The target is the phosphatase NudJ from Gammaproteobacteria.

Target sequence: MTVRSDVWKPNSTVATIVVKEDRYLLVEEWSQGQLVYNQPAGHLEKDESLIEAAIRETREETGWTVRITALLGLYINKASEEVTYHRHAFIAEPLSYDPFQPLDEGIEQAVWLTWEEIQAQPERMRSEAVLLCIEDYRAGRSFPLEFITDLSHPETRR

Starting minibinder sequence: HEPISQPDYIDEFLDNLDLDTIKDPGDRALMAQLIAAWRAARQQLNAVNALPPTTDAEEKARRLAREREIFKTLKSVKAQMRAILQRHAQ

Backbone model:
């Protein structure tokens, strides 16, 4: 049977909640002509595990190499009539930084903001998921990575 | 509302950079100029971000245009600094 290319599909994406010294790593990016904040985030690529995608997107968008320590959750956001995101949000620890990493197109900088600074500018967040992910993290929400079983990447099952 | 504050990890890296590791005198002088340009552009960005909130559409547009211009400068300076550092990596 042939897979039909016109079938609607959600977007499988990843995001990281990276915390250091009571600050949260965000990217400042262009969206619809405005500068907005988001967690480092992006689409799962072919043949990539969700954890690999989370590490890669964080590195590409911020210059930070991270270790994924836990799953925060799955956040479903209908962004438009045609576009729905399945955002797999991970908790991560920063390991190292390349200050000269060329950032992905549309990303202007990575910033470390306190929760107070983030709460003061909710209108600058790319979506309601940005604030909700941090609220859930601060409330202590966390799942072990073993909650995800990836049959195609047995080395990441742990 | 207090002005938004954040650490600038690039500035921290630059503060700890020993320019004598750049052996070529021309590249060393250029790196010093690029660091100064980086810090000047960061200061300009901070000044825009410290302005009081506004609802005026023309002022919002001017601030975005200014930020876009500053970010172009930051990207160009960063790329030039990276090129120098790569030339002197062992």
């Amino acid at each position: 049977m042939t897979v039909r290319s016109d079938v609607w599909k959600p977007n499988s994406t990843v995001a990281t909640i990276v915390v250091k010294e009571d600050r949260y790593l965000l990217v400042e990016e262009w969206s619809q002509g405005q500068l907005v904040y988001n967690q480092p985030a992006g689409h799962l690529e072919k043949d990539e595990s969700l954890i690999e995608a989370a590490i890669r997107e964080t590195r590409e968008e911020t210059g930070w190499t991270v270790r994924i320590t836990a799953l925060l959750g799955l956040y479903i956001n209908k962004a438009s009539e045609e576009v729905t995101y399945h955002r797999h949000a991970f908790i991560a620890e920063p390991l190292s930084y390349d200050p000269f990493q060329p950032l992905d197109e549309g990303i202007e900088q990575a910033v470390w903001l306190t929760w107070e600074e983030i709460q003061a500018q909710p209108e600058r967040m790319r979506s309601e998921a940005v604030l909700l992910c941090i609220e859930d993290y601060r409330a202590g929400r966390s799942f072990p990575l073993e909650f995800i079983t990836d049959l195609s990447h047995p080395e990441t099952r742990r | 509302h207090e002005p938004i504050s954040q650490p600038d990890y690039i500035d921290e890296f630059l503060d700890n950079l020993d320019l004598d590791t750049i052996k070529d005198p021309g590249d060393r002088a250029l790196m010093a100029q690029l660091i100064a340009a980086w810090r000047a552009a960061r200061q300009q960005l901070n000044a825009v971000n410290a302005l009081p909130p506004t609802t005026d559409a023309e002022e919002k547009a001017r601030r975005l245009a200014r930020e876009r211009e500053i970010f172009k400068t930051l990207k160009s300076v960063k790329a030039q600094m990276r090129a120098i550092l790569q030339r002197h990596a062992q």

All structures and binding effects described here are computed predictions, and none has been measured.

## Mutant L14K

Relative to the parent, here the starting design, L14K sharply lowers predicted binding. Binder L14, in helix 1, only grazes target F100, yet with lysine there the binder cannot be placed reliably on the target. So slight a contact hardly explains the loss; the charge may instead disturb the binder's own hydrophobic packing. L14 stays.

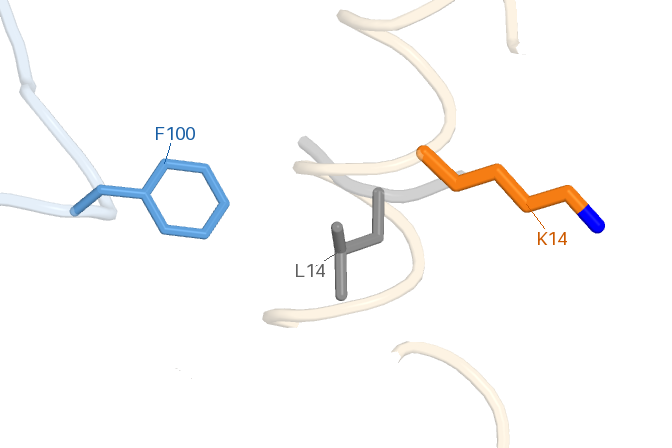
L14K near target F100, with the mutant laid onto the parent's pose (old side chain gray, new orange, target blue). These views use one predicted model apiece and draw its polar contacts as dashes; the text follows the consensus of the predictions, so the two can differ.

## Mutant R82P

R82P is expected to bind less tightly than the parent. In helix 3, binder R82 hydrogen-bonds to the backbone of target F100 and lies against F100 and P102. Proline keeps only the F100 packing, and binder K78 loses its bond to the target's Q101 backbone. Lacking an amide hydrogen, proline probably distorts the helix. The parent is retained.

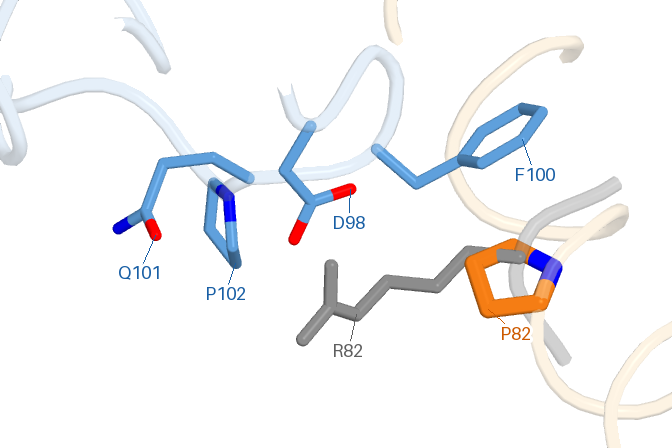
R82P beside target F100, Q101 and P102.

## Mutant E2S+S5T+A32E

With E2S+S5T+A32E, the design is predicted to bind better. In the binder's N-terminal loop, S5 makes a backbone hydrogen bond to target E117, whereas T5 bonds to target R23 through its backbone and to R23 and E117 through its side chain. Binder positions 2 (loop) and 32 (helix 2) have no lasting target contact before or after. T5 is thus a plausible contributor, although no replacement is tested alone. This mutant becomes the parent.

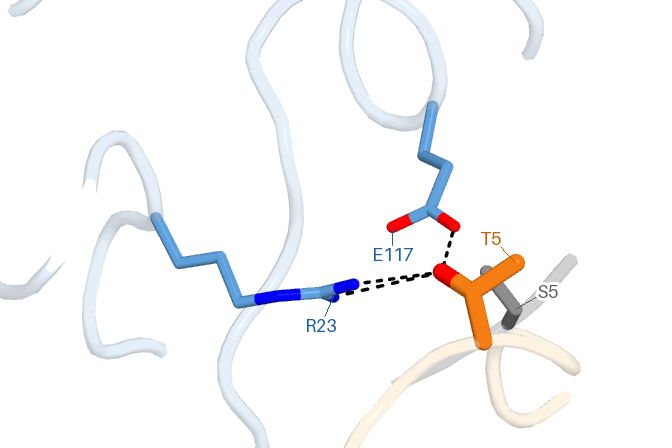
S5T with target R23 and E117.

## Mutant L85M

Compared with the parent, L85M is judged about equivalent in computed binding. Leucine and methionine both rest against target F100 from helix 3, suggesting that either hydrophobic chain can cover this part of the ring. The replacement is not carried forward.

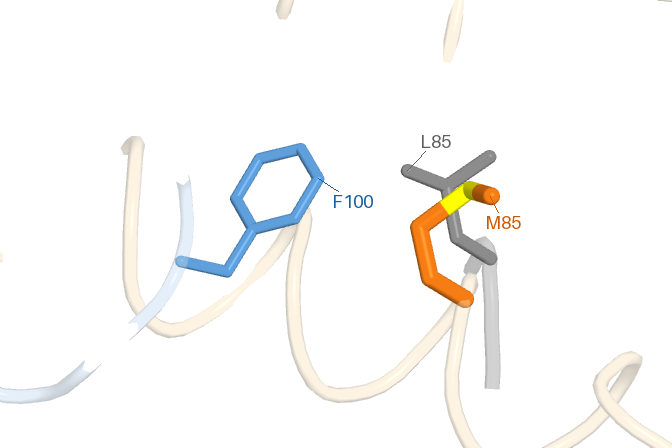
L85M beside target F100.

## Mutant R68S

For R68S, modelled binding deteriorates greatly relative to the parent. Binder R68, in helix 3, lies against target W30, as does the serine. Binder T5 even gains a backbone bond to target E117, and binder K75 gains packing with target E108, so the contacts do not explain the loss. A long, positive side chain may suit the electron-rich indole better than a short hydroxyl. R68 is kept.

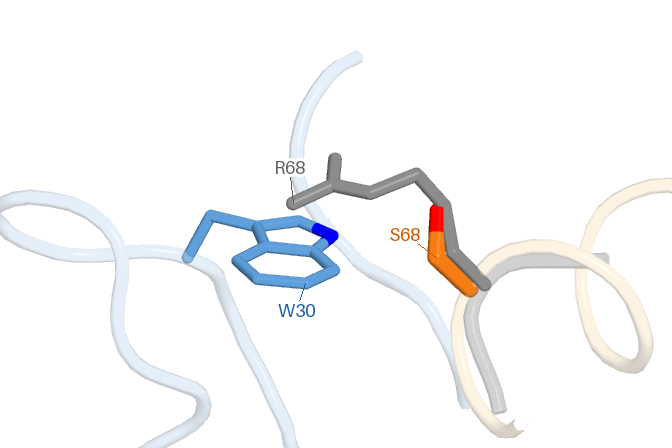
R68S beside target W30.

## Mutant K78R

Taken alone, K78R is expected to bind about as tightly as the parent. From helix 3, binder K78 touches target F100 and hydrogen-bonds to the Q101 backbone. Arginine preserves both contacts, adding a bond to the backbone of target P99 and packing with L103, while binder T5 gains a backbone bond to target E117. The extra contacts bring no evident advantage, and K78 remains.

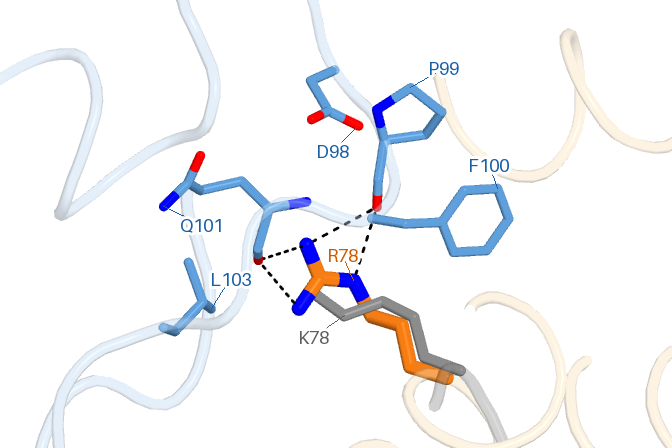
K78R among target P99, F100, Q101 and L103.

## Mutant P3H

If P3H is made, the binder is predicted to hold the target less well. Both proline and histidine merely brush target E117 from the N-terminal loop, so the contacts leave the decline unexplained. Proline's rigidity may help to set the loop's shape. The parent is unchanged.

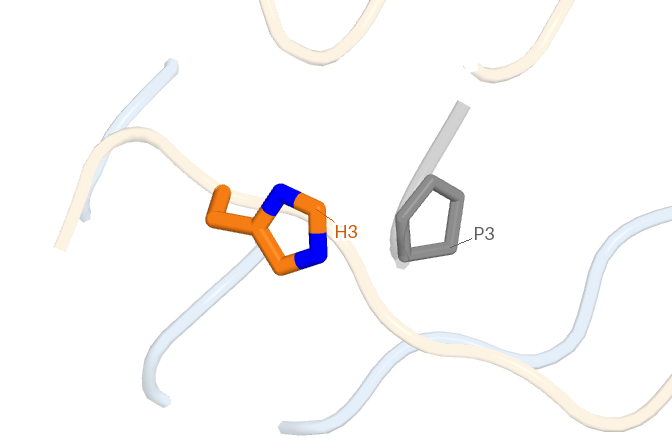
P3H, with the parent laid onto the mutant's pose and no target residue near enough to draw.

## Mutant S2A+E67V+F71N

Set against the parent, S2A+E67V+F71N is judged far worse in predicted binding. Binder S2 has no stable target contact. In helix 3, E67 touches target L35 near the like-charged E28, and F71 lies against target E108 and Q109. The mutant has no dependable bound arrangement. Loss of the aromatic ring may outweigh any relief of repulsion, but the three effects cannot be separated. None of these replacements is kept.

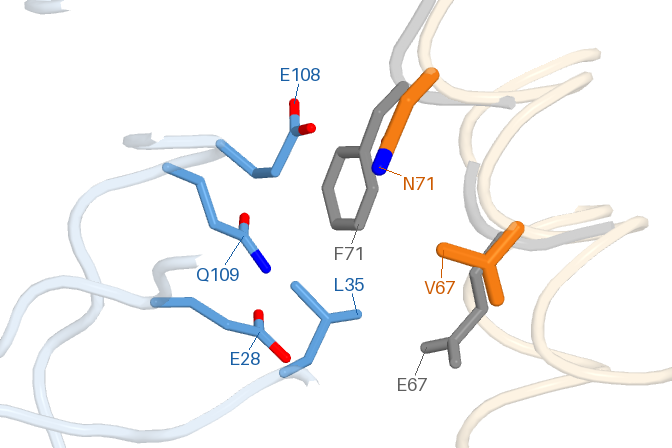
F71N and E67V near target E28, L35, E108 and Q109, with the mutant laid onto the parent's pose.

## Mutant R68K

With R68K, computed binding remains essentially unchanged. Lysine lies against target W30 as arginine does. Read alongside R68S, this suggests that the position needs length, positive charge or both, as in a cation–π interaction, rather than arginine specifically. The parent keeps R68.

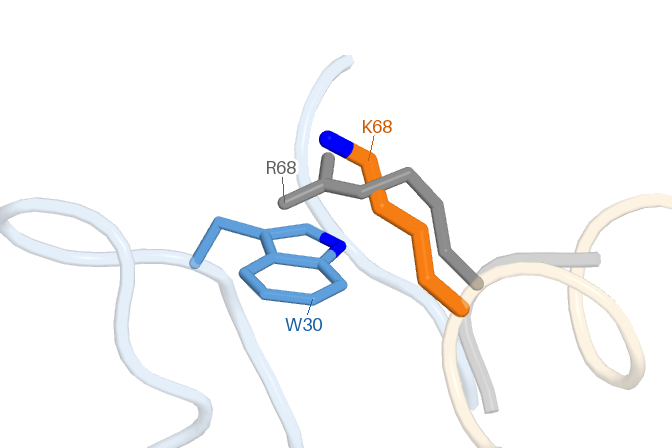
R68K beside target W30.

## Mutant S2A+Y9F+R82L

S2A+Y9F+R82L is expected to bind far less tightly than the parent. Binder Y9, in helix 1, sits among target W64, Y97 and W112; R82 engages target F100 and P102, and S2 has no persistent partner. The mutant cannot be positioned with confidence. It lacks both the tyrosine hydroxyl and the arginine's hydrogen-bonding group, but no single replacement can be blamed. The parent stands.

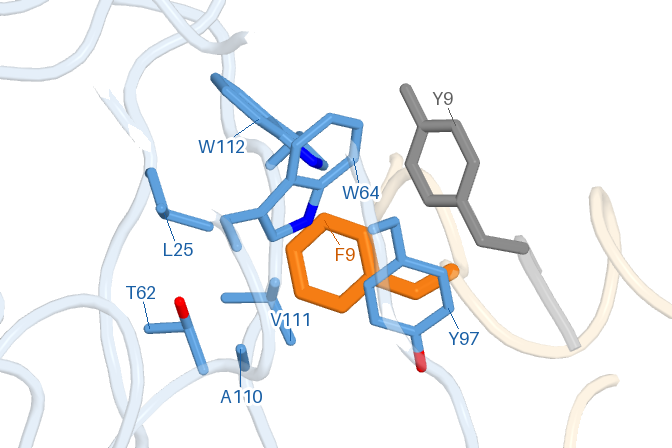
Y9F among target W64, Y97 and W112.

## Mutant Y9V

Making Y9V alone is predicted to weaken binding greatly. Valine retains target Y97 and reaches P99, but loses W64 and W112. The binder shifts: its I4 settles against target R23 and W112, pairing backbones with the latter, while T5 loses its bonds to target R23 and E117. Valine is probably too small to span the aromatic cluster. Y9 is retained.

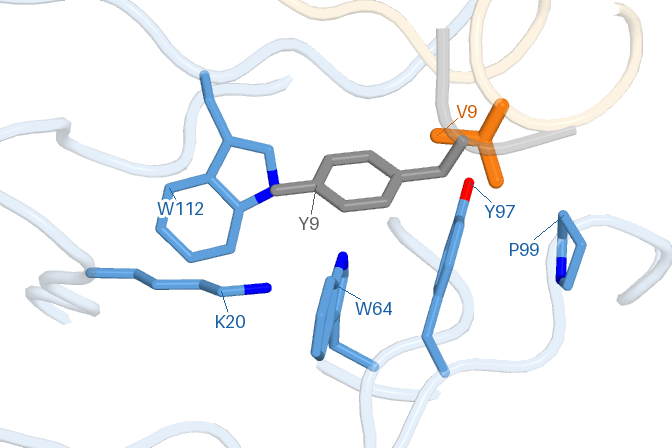
Y9V with target W64, Y97, P99 and W112.

## Mutant T5V+Y9I+R68N

Compared with the parent, T5V+Y9I+R68N is judged much poorer in modelled binding. No reliable complex emerges. The binder gives up the hydroxyl that bonds to target R23 and E117, the ring that meets W64, Y97 and W112, and the long cation beside W30. Each loss could contribute, and none of the replacements is adopted.

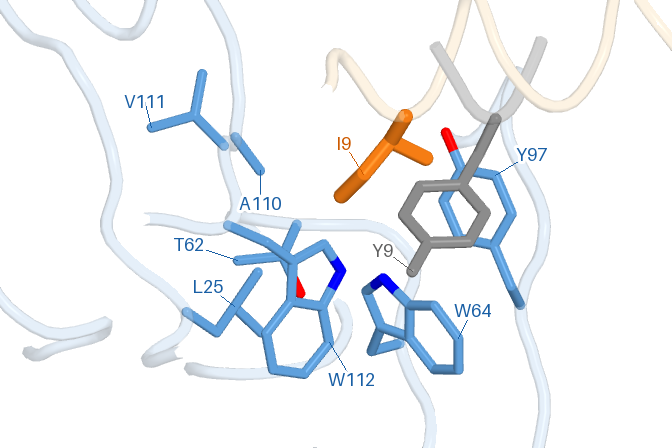
Y9I among target W64, Y97 and W112.

## Mutant I10V

For I10V, predicted binding improves on the parent. In helix 1, both isoleucine and valine rest against target P99, so the contacts offer no clear reason. Valine, smaller by one carbon, may fit more comfortably beside the proline ring. This mutant becomes the parent.

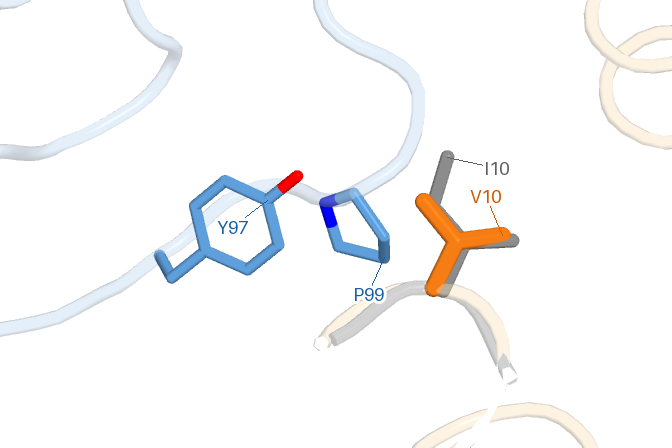
I10V beside target Y97 and P99.

## Mutant N49K

Taken alone, N49K is expected to bind more tightly than the parent. Binder N49, in helix 2, makes no sustained target contact, whereas lysine forms a salt bridge with target E28. It also approaches the positive target R124, but the attraction apparently prevails, perhaps partly by offsetting the repulsion between target E28 and binder E67. N49K is carried forward.

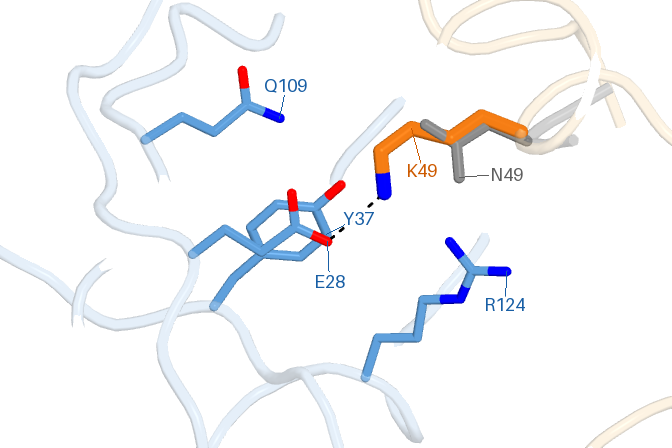
N49K with target E28, Y37, Q109 and R124.

## Mutant P7F

If P7F is made, the design is predicted to bind worse. Binder P7, in the N-terminal loop, nestles against target R23 and W112; phenylalanine instead touches Q109 and makes a backbone hydrogen bond to it. As the binder shifts, its S2 and I4 gain contact with target R23, and P3 with target L113, but T5 loses its backbone bonds to target R23 and E117, and Q6 leaves target V111. The compact proline probably keeps this loop aligned, and it is retained.

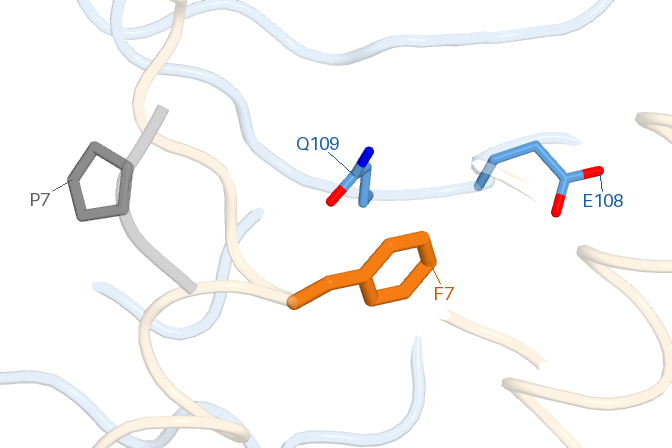
P7F near target E108 and Q109, with the parent laid onto the mutant's pose.

## Mutant R82G

Set against the parent, R82G is judged roughly equivalent in computed binding. Glycine only skims target F100, giving up arginine's packing and hydrogen bond there, and binder K78 loses its bond to the target's P99 backbone. The arginine side chain therefore seems dispensable, which supports helix distortion as the explanation for R82P. The parent is kept.

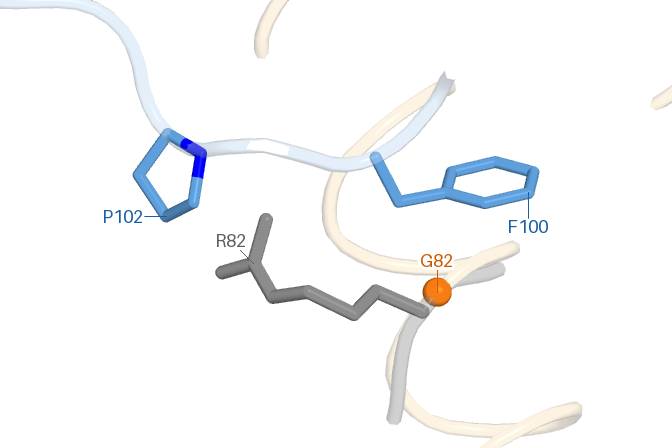
R82G beside target F100 and P102.

## The final design and the target's preferences

The best design carries E2S+S5T+I10V+A32E+N49K. It is predicted to bind far better than the starting design, and its interface is modelled with confidence.

Final sequence: HSPITQPDYVDEFLDNLDLDTIKDPGDRALMEQLIAAWRAARQQLNAVKALPPTTDAEEKARRLAREREIFKTLKSVKAQMRAILQRHAQ

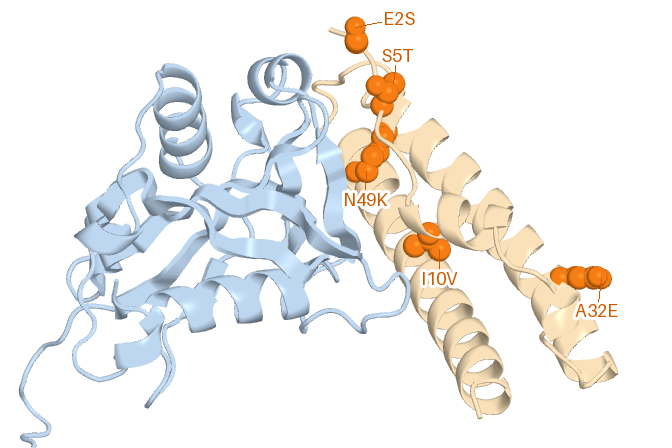
The final complex, with the target pale blue, the binder pale orange and side chains that differ from the start as orange spheres.

Near the binder's N terminus, the predictions favor prolines at 3 and 7 and a hydrogen-bonding residue at 5, such as threonine, facing target R23 and E117. In helix 1 they favor tyrosine at 9 against target W64, Y97 and W112, and a small hydrophobic valine at 10 beside target P99.

Binder F13, M81 and L85 supply hydrophobic cover for target F100, with methionine tolerated at 85 and either lysine or arginine at 78. Long, positive side chains are favored at binder position 49, opposite target E28, and at 68, against target W30. Binder R42, L64 and F71 extend the interface over target W30, L35, E108 and Q109, although none is tested alone.

The predictions argue against shrinking binder residues 9 or 68, or placing lysine at 14, a bulky ring at 7 or proline at 82. Additional contacts do not by themselves ensure better predicted binding.